Q: The starting design is a 91-residue minibinder against polynucleotide kinase, possibly a single domain of it.

Starting design: SNKKRYMMAHENKKGVELEALFIFDLDKGTATLYYSLNGDVVKEKLITDKDDVKEVRSLIKEAAKAQRAGDDDKFNEVMNKIVDFVIEHVQ

Target: MKNILVENLNLKLKEGHAVCFDFDGVIHKYSKGWQDGSIYDEYNKEIINLMCFLQKAGIPIFICSTREPMQIISWWNKQGFWCEAVSISNDKTFWNDLNCIGVTNRKLPAQLYIDDRAYNYSEQTMKEIILDLSVKE

Co-folded model of the target and the binder:
């Protein structure tokens, strides 16, 4: 860790626009992969703290997962984190609440998706992507 | 609009690690602290004592000045004081 002070925190993120976090492999360490469907592992404290700091900087935060939202909500609310998690109503097409963490199984709009299984597309060619994905010997 | 946000990360001489977001509400004269000590999950603390708010804000500004000047010794000295302040207020 580097010793640092950031004055007048000004993120490259747009206030009021959501950031989406995956659950397994991001919030939930998920170190053994699929077992019996339970939330069996530790949470990632670095990710929890990031979610808090972003939300308090004016960035709505939600979780998108293939798990049933109530499983995550129940688990989250038992941890005693800085705020509660709630289900995102099916009639909502975006998340803009700054007092709760939203939870959904729909891929709602977000300015950034934090996911352990993502490729950061930034105008690479097909050849470049294939090489990035190729096993190196 | 009239809130100032500062983020810091620092380990003091005793090995206490602080990561914190300070939000100063300049209209109310309060400070809200979201903090992690020694890698623990973040917690919230509201500081309403006007002298305490002024003290920690002054320390943060002093640390910022030292950081901009590249004065590492002064920066670390003031950052140690900010960690001590937080420990005294969140115990």
């Amino acid at each position: 860790m580097k010793n640092i002070l950031v004055e007048n925190l000004n993120l490259k993120l747009k206030e009021g626009h959501a950031v989406c976090f995956d659950f397994d492999g991001v919030i939930h360490k998920y170190s053994k992969g699929w077992q019996d469907g339970s939330i069996y592992d530790e949470y990632n404290k670095e990710i929890i703290n990031l979610m808090c700091f972003l939300q308090k900087a004016g960035i709505p935060i939600f979780i998108c997962s293939t798990r049933e939202p109530m499983q995550i909500i129940s688990w989250w609310n038992k941890q005693g984190f800085w705020c509660e998690a709630v289900s995102i109503s099916n009639d909502k097409t975006f998340w803009n609440d700054l007092n709760c963490i939203g939870v959904t199984n729909r891929k709602l709009p977000a300015q950034l998706y934090i996911d352990d299984r993502a490729y950061n597309y930034s105008e690479q060619t097909m050849k470049e992507i294939i090489l990035d994905l190729s096993v190196k010997e | 609009s009239n809130k100032k946000r500062y983020m810091m990360a620092h380990e003091n001489k005793k090995g206490v690690e602080l990561e914190a977001l300070f939000i100063f509400d300049l209209d109310k004269g309060t400070a809200t602290l979201y903090y992690s000590l020694n890698g623990d999950v973040v917690k919230e603390k509201l500081i309403t004592d006007k002298d305490d708010v002024k003290e920690v804000r002054s320390l943060i500004k002093e640390a910022a000045k030292a950081q901009r000047a590249g004065d590492d010794d002064k920066f670390n000295e003031v950052m140690n004081k900010i960690v001590d302040f937080v420990i005294e207020h969140v115990q």

How does the binder sit?

A: All the structures here are modelled, so every effect on binding is a prediction rather than a measurement. The binder's first strand pairs with the target's N-terminal segment through backbone hydrogen bonds from binder Arg5, Met7 and Ala9. Its helices cover target Leu5 and Glu7. Binder Leu21, Tyr34 and a loop carrying Val41 and Val42 lie against the target helix that includes Ile48, Phe53 and Lys56. This design is the reference, meaning the best so far, against which a variant is compared.

Q: What happens with E11Q/V42M?

A: Computed binding goes down sharply. Binder Gln11 keeps the backbone hydrogen bond to target Asn3. In the loop, Met42 still meets target Asn49 and Cys52 but loses Trp82, and neighbouring binder Val41 leaves target Ile48. The longer methionine may unsettle the loop, though neither mutation is isolated.

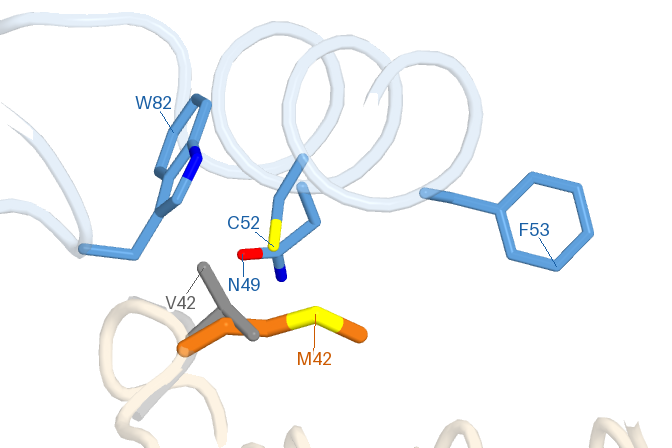
V42M beside target Asn49, Cys52, Phe53 and Trp82, with the old side chain gray, the new one orange and target residues blue. Each close-up shows one of several predicted models, with close polar atoms joined by dashes; the text counts only contacts that most of the models share.

Q: And K4E/R5K, in the first strand?

A: The modelled interface deteriorates. Binder Lys4 only grazes target Asn8, and Glu4 finds no lasting partner. Binder Lys5 keeps arginine's hydrogen bonds but loses the salt bridge to target Glu15 and the contact with Ala57. Those losses may contribute, but either mutation could be responsible.

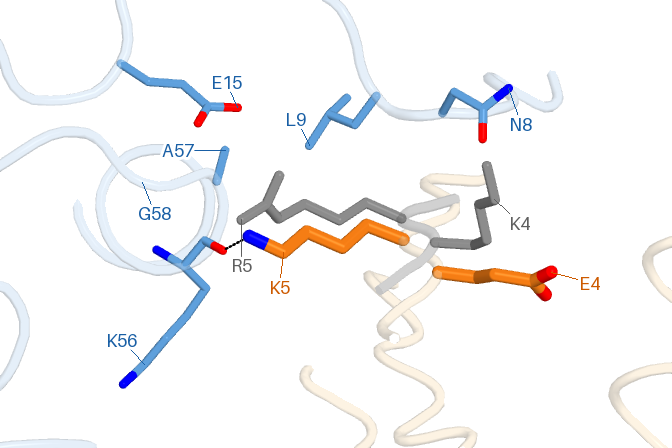
K4E/R5K with target Asn8, Leu9, Glu15, Lys56 and Ala57.

Q: How does A9V/V42Q fare?

A: It brings a large drop in computed binding. Binder Val9 stays paired with target Ile4 but loses alanine's contact with Met1. Binder Gln42 gives up the backbone hydrogen bond to target Asn49 and the packing against Cys52 and Trp82. A long polar side chain seems ill suited to that largely nonpolar patch, although Val9 may share the cost.

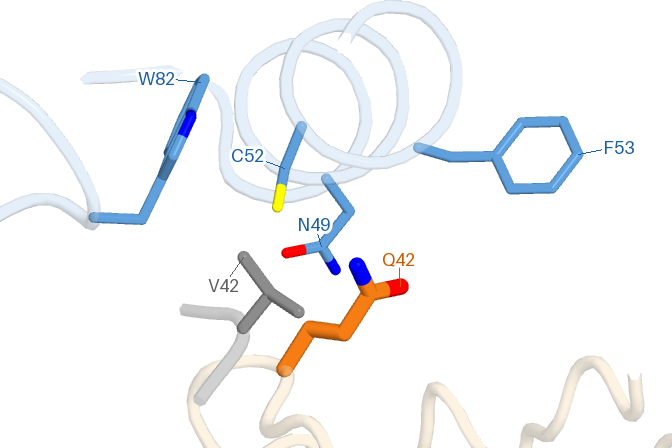
V42Q near target Asn49, Cys52, Phe53 and Trp82.

Q: What about A9T alone?

A: Computed binding goes down. Binder Thr9 retains the contacts with target Met1 and Ile4 and adds a hydrogen bond to the backbone of Lys2, so the contacts don't explain the decline. Possibly a branched side chain fits this strand position less comfortably than alanine.

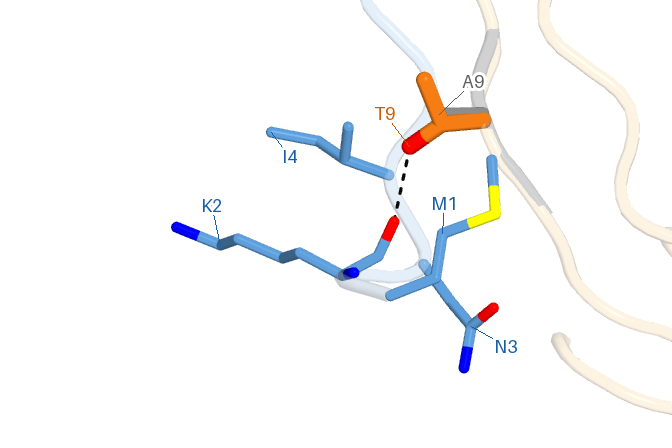
A9T alongside target Met1, Lys2, Asn3 and Ile4.

Q: What does A64N do in the first helix?

A: The modelled interface deteriorates greatly. Binder Ala64 rests against target Glu7, whereas Asn64 merely brushes target Leu5. Some contacts appear elsewhere, but binder Gln67 stops packing against target Leu5, and binder Glu11 loses its bond to target Asn3. The larger, polar residue may shift how the helix sits.

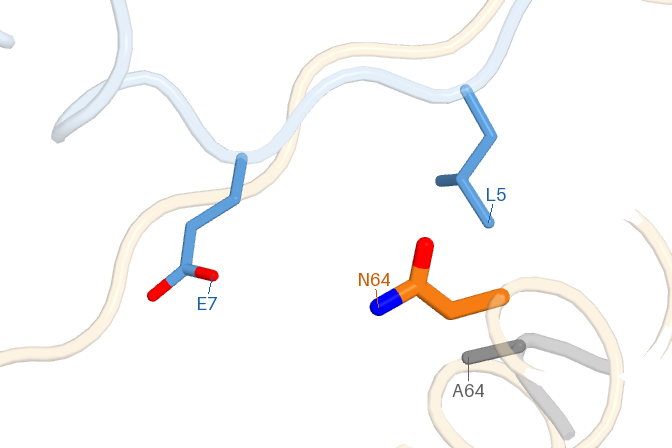
A64N with target Leu5 and Glu7.

Q: And Y34Q/Q67I?

A: Computed binding falls steeply, and the complex has no reliable predicted arrangement. In the reference, binder Tyr34 on the third strand lies against target Cys52 and Lys56, while binder Gln67 hydrogen-bonds to the backbone of target Leu5. The mutations remove both an aromatic ring and a hydrogen-bonding amide from those sites, and either loss could matter.

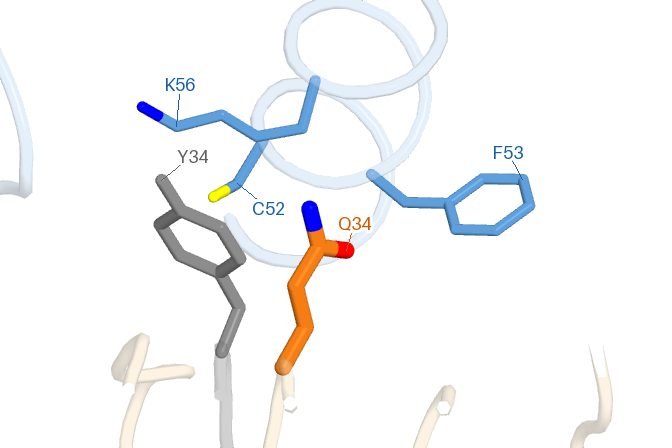
Y34Q with target Cys52, Phe53 and Lys56.

Q: What comes of A9L/Q67F?

A: The modelled interface deteriorates. Binder Leu9 keeps the strand pairing and trades target Met1 for side-chain contact with Ile4. Binder Phe67 cannot make glutamine's hydrogen bond to target Leu5 and finds no stable partner. That lost bond, the extra bulk at position 9, or both may be to blame.

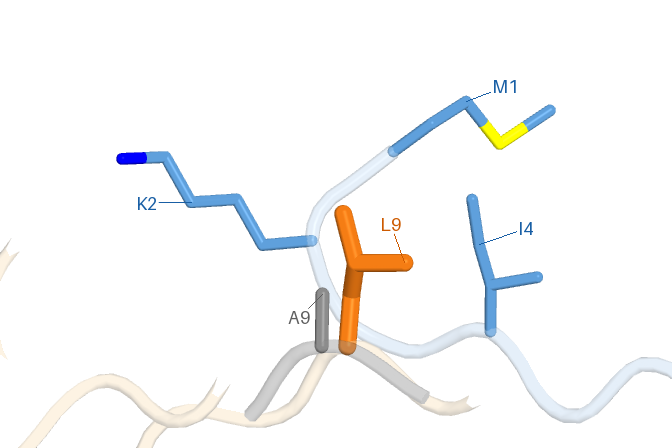
A9L near target Met1, Lys2 and Ile4.

Q: What about Y34R by itself?

A: Computed binding goes down severely, and the binder's placement is too uncertain to read new contacts. Arginine would replace the ring lying on target Cys52 and Lys56 with a positive charge near that lysine. Since the variant containing neutral glutamine also suffers, the missing ring is a plausible common cause.

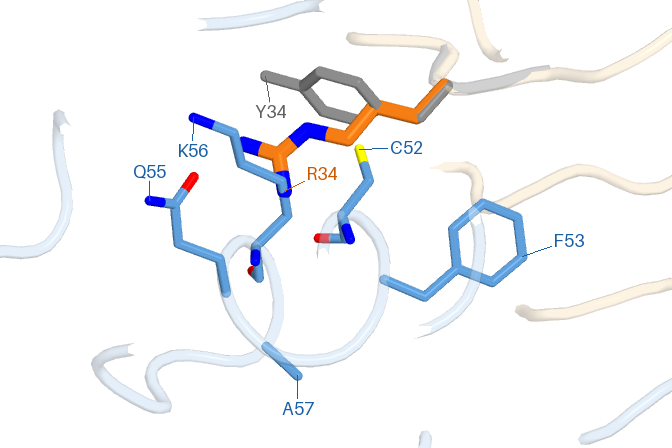
Y34R laid onto the reference's pose, with target Cys52, Phe53, Gln55, Lys56 and Ala57.

Q: How does A20P/F75Y turn out?

A: The modelled interface deteriorates badly, with no dependable arrangement of the two chains. In the reference, binder Ala20 hardly reaches target Phe53, while binder Phe75 in the second helix covers target Asn3, Ile4 and Leu5. Proline lacks a backbone amide hydrogen and could disrupt the second strand, and tyrosine might bury an unpaired hydroxyl. Their effects can't be separated.

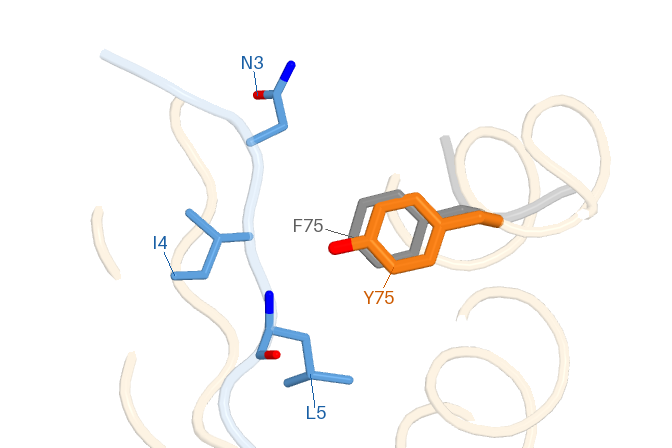
F75Y superimposed on the reference's pose, beside target Asn3, Ile4 and Leu5.

Q: What is the effect of K4L/A64P?

A: Computed binding goes down a long way. Binder Leu4, like the lysine, only skims target Asn8. Binder Pro64 keeps target Glu7 and adds Leu5, but contacts with target Asn3, Lys56 and Trp82 are lost elsewhere. Proline tends to distort helices, making it the likelier culprit, though it isn't tested alone.

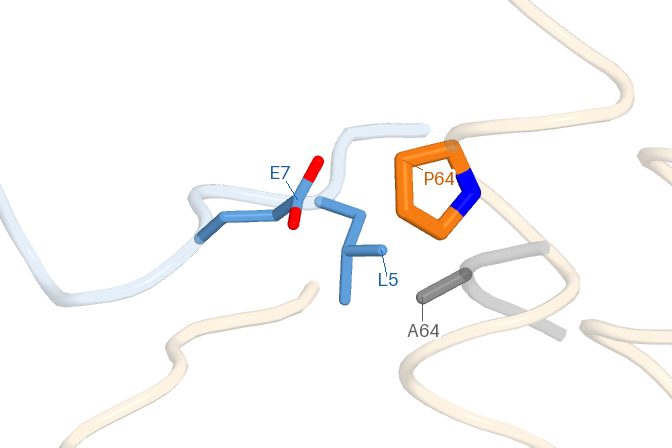
A64P next to target Leu5 and Glu7.

Q: And A64S/R68S, both in that helix?

A: The modelled interface deteriorates sharply. Binder Ser64 replaces alanine's packing against target Glu7 with a hydrogen bond, while binder Ser68 loses arginine's salt bridge to the same glutamate. A small hydroxyl may be a poor substitute for that charge pair, although losing Ala64 could carry its own cost.

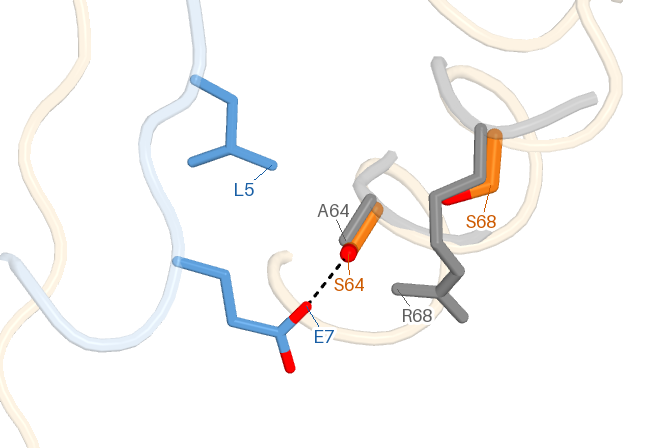
A64S/R68S with target Leu5 and Glu7.

Q: What does E11P/F75L do?

A: Computed binding goes down. Binder Pro11 lies against target Met1, Lys2 and Asn3 but lacks the backbone hydrogen bond to Asn3. Binder Leu75 reaches only target Asn3, where phenylalanine also covers Ile4 and Leu5. Either loss may outweigh the new contacts around the target's N-terminus.

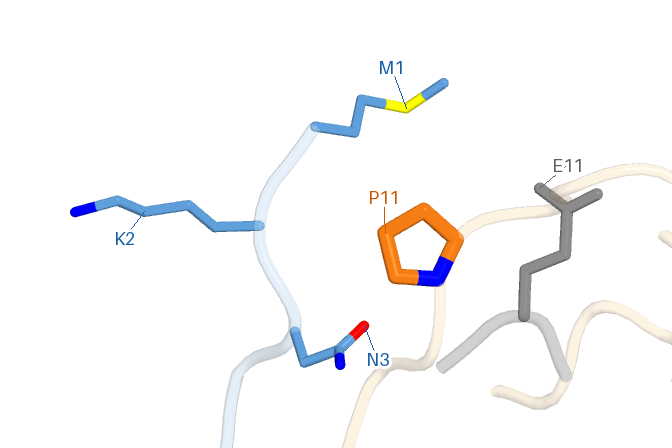
E11P beside target Met1, Lys2 and Asn3.

Q: What about V41L, in the loop?

A: The modelled interface improves, and this variant becomes the reference. Binder Leu41 keeps target Ile48 and Phe81 and exchanges Tyr43 for Lys45. Its extra reach may suit this nonpolar patch. Elsewhere, binder Met8, Glu19 and Leu21 gain contacts with target Leu5, Phe53 and Ala57 respectively, although binder Arg5 loses its hydrogen bonds to target Asn8, Leu9 and Lys56.

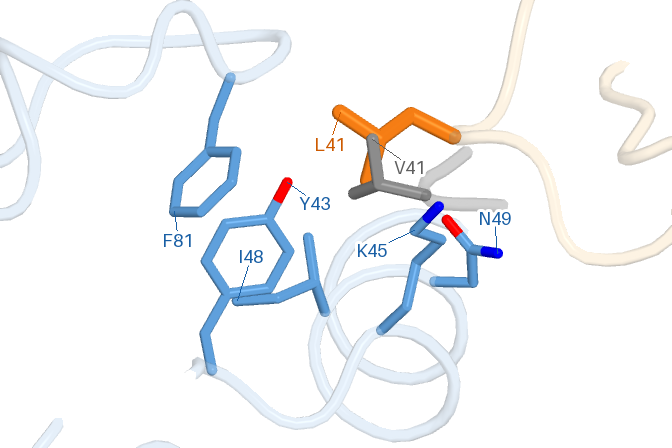
V41L among target Tyr43, Lys45, Ile48, Asn49 and Phe81.

Q: With Leu41 in place, how does K3I/R5K fare?

A: Computed binding goes up, so both mutations join the reference. Binder position 3 has no lasting target contact before or after. Binder Lys5 keeps arginine's salt bridge to target Glu15 and hydrogen bond to Ala57, restores backbone pairing with Asn8 and Leu9, and shifts its packing from Ala57 to Leu9. The restored pairing may help, but R5K is also part of the unfavorable K4E/R5K, so lysine alone can't take the credit.

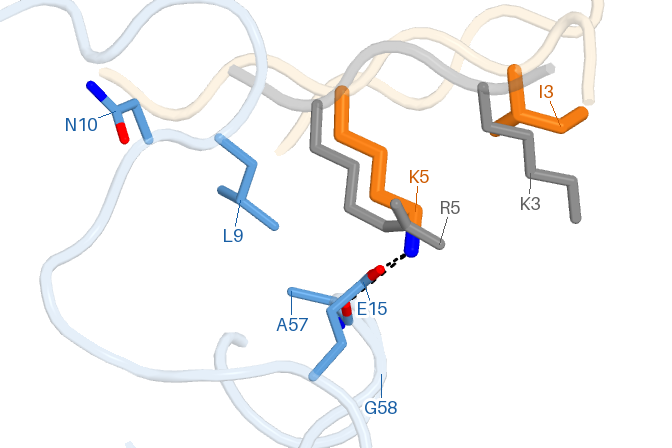
K3I/R5K with target Leu9, Asn10, Glu15, Ala57 and Gly58.

Q: What happens with M7N?

A: The modelled interface deteriorates greatly. Binder Asn7 keeps methionine's backbone pairing with target Val6 and its contact with Leu9, so its own contacts explain little. Nearby, binder Lys5 loses target Glu15 and Ala57. A polar amide is probably unwelcome among the hydrophobic side chains here.

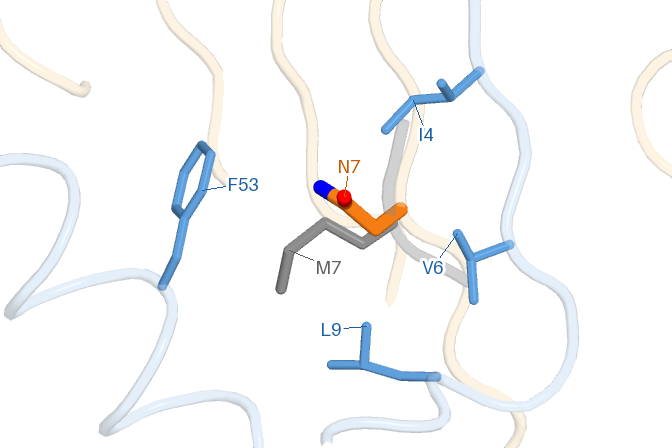
M7N near target Ile4, Val6, Leu9 and Phe53.

Q: And V42A?

A: Computed binding is essentially unchanged, and the reference keeps valine. Binder Ala42 holds the backbone hydrogen bond to target Asn49 and the contact with Phe53, while giving up packing against Asn49 and Cys52. Binder Lys5 also loses its strand pairing. Given the variants with methionine and glutamine, position 42 seems to tolerate shrinking better than lengthening, though each of those carries a second mutation.

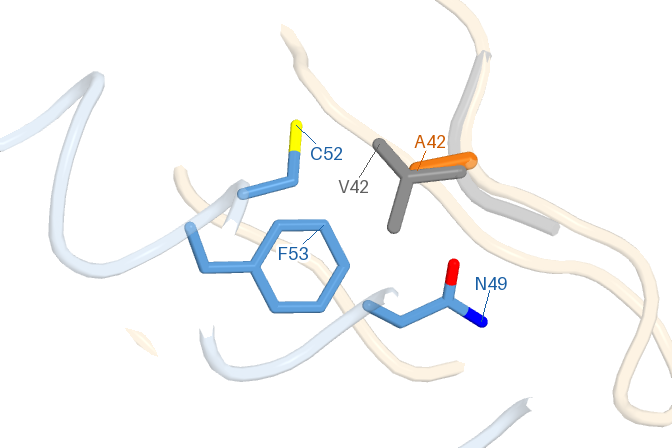
V42A beside target Asn49, Cys52 and Phe53.

Q: What does M8I/L21W do?

A: It sends computed binding steeply down. Binder Ile8 touches target Leu5 as methionine does. On the second strand, binder Leu21 spans target Phe53, Lys56 and Ala57, but Trp21 retains only Phe53. The bulky ring may hold the sheet away from the target helix, though Ile8 could contribute.

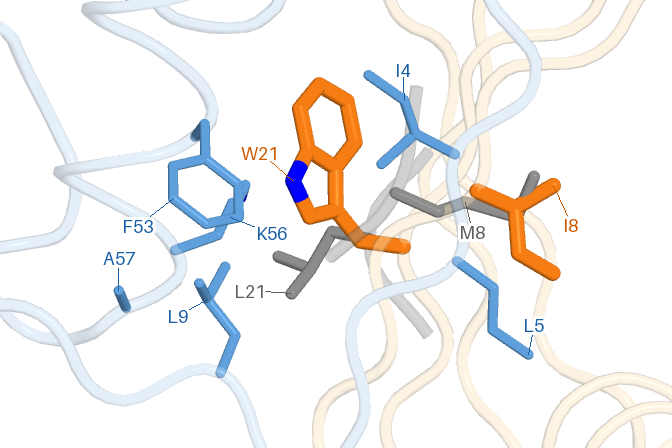
M8I/L21W with target Ile4, Leu5, Leu9, Phe53, Lys56 and Ala57.

Q: And L21Y on its own?

A: The modelled interface deteriorates severely here too. Binder Tyr21 keeps target Phe53 and loses Lys56 and Ala57, while binder Lys5 and Met7 stop packing against target Leu9. This single mutation supports the inference that a large aromatic fits poorly in leucine's place.

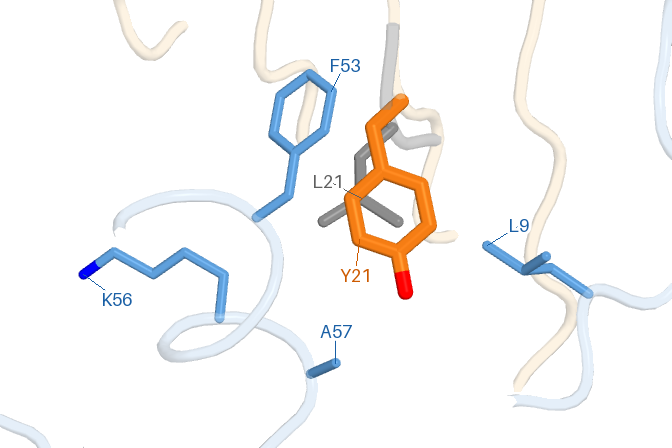
L21Y near target Leu9, Phe53, Lys56 and Ala57.

Q: How does M7W/E88A turn out?

A: Computed binding goes up, and the variant becomes the reference. Binder Trp7 keeps the backbone pairing with target Val6 and lies against Phe53, where methionine touches Leu9. Binder Lys5 loses its bond to target Asn8. Position 88, in the binder's second helix, has no lasting target contact as either residue. Aromatic packing by tryptophan is a plausible reason for the gain, but an indirect effect of Ala88 can't be excluded.

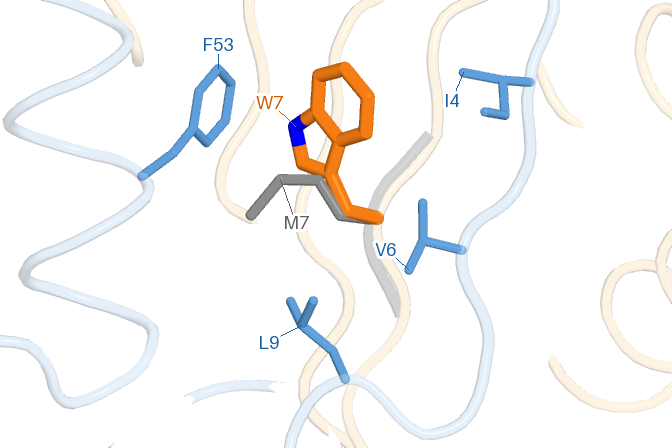
M7W alongside target Ile4, Val6, Leu9 and Phe53.

Q: Which design is best overall?

A: It is the one carrying K3I/R5K/M7W/V41L/E88A. Its computed binding is far above that of the start, and its interface is predicted with confidence.

Final design: SNIKKYWMAHENKKGVELEALFIFDLDKGTATLYYSLNGDLVKEKLITDKDDVKEVRSLIKEAAKAQRAGDDDKFNEVMNKIVDFVIAHVQ

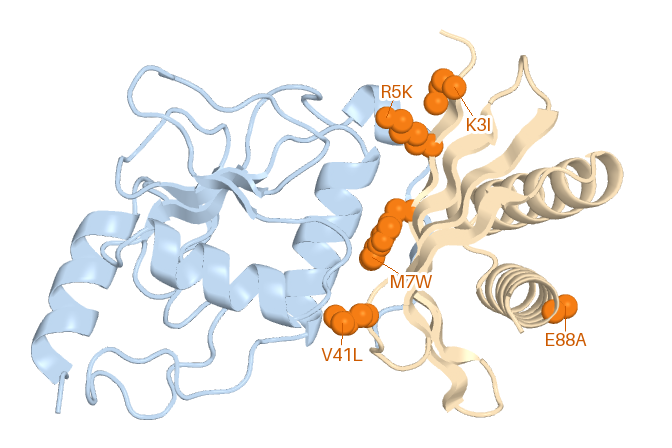
The final complex, with the target pale blue, the binder pale orange and the side chains that differ from the start as orange spheres.

Q: So what does this target want from a binder?

A: The predictions favor a strand that pairs with the target's N-terminal segment, with backbone hydrogen bonds from binder positions 5, 7, 9 and 11 to target Leu9, Val6, Ile4 and Asn3. Along that strand they favor a positive side chain at 5 for target Glu15, a large hydrophobic one at 7 near target Phe53, and a small alanine at 9.

Against the target helix, they favor leucine at binder positions 21 and 41, tyrosine at 34, and a compact nonpolar residue at 42 whose backbone bonds to target Asn49. On the binder's helices, the best model keeps Ala64, uses Gln67 and Phe75 to hold target Leu5, and pairs Arg68 with target Glu7, although the evidence for those last three comes from double mutations.

The predictions argue against asparagine at binder position 7, larger residues at 9 or 64, bulky aromatics at 21 and losing the ring at 34. More tentatively, they also disfavor long side chains at 42 and prolines within the strands or helices that face the target.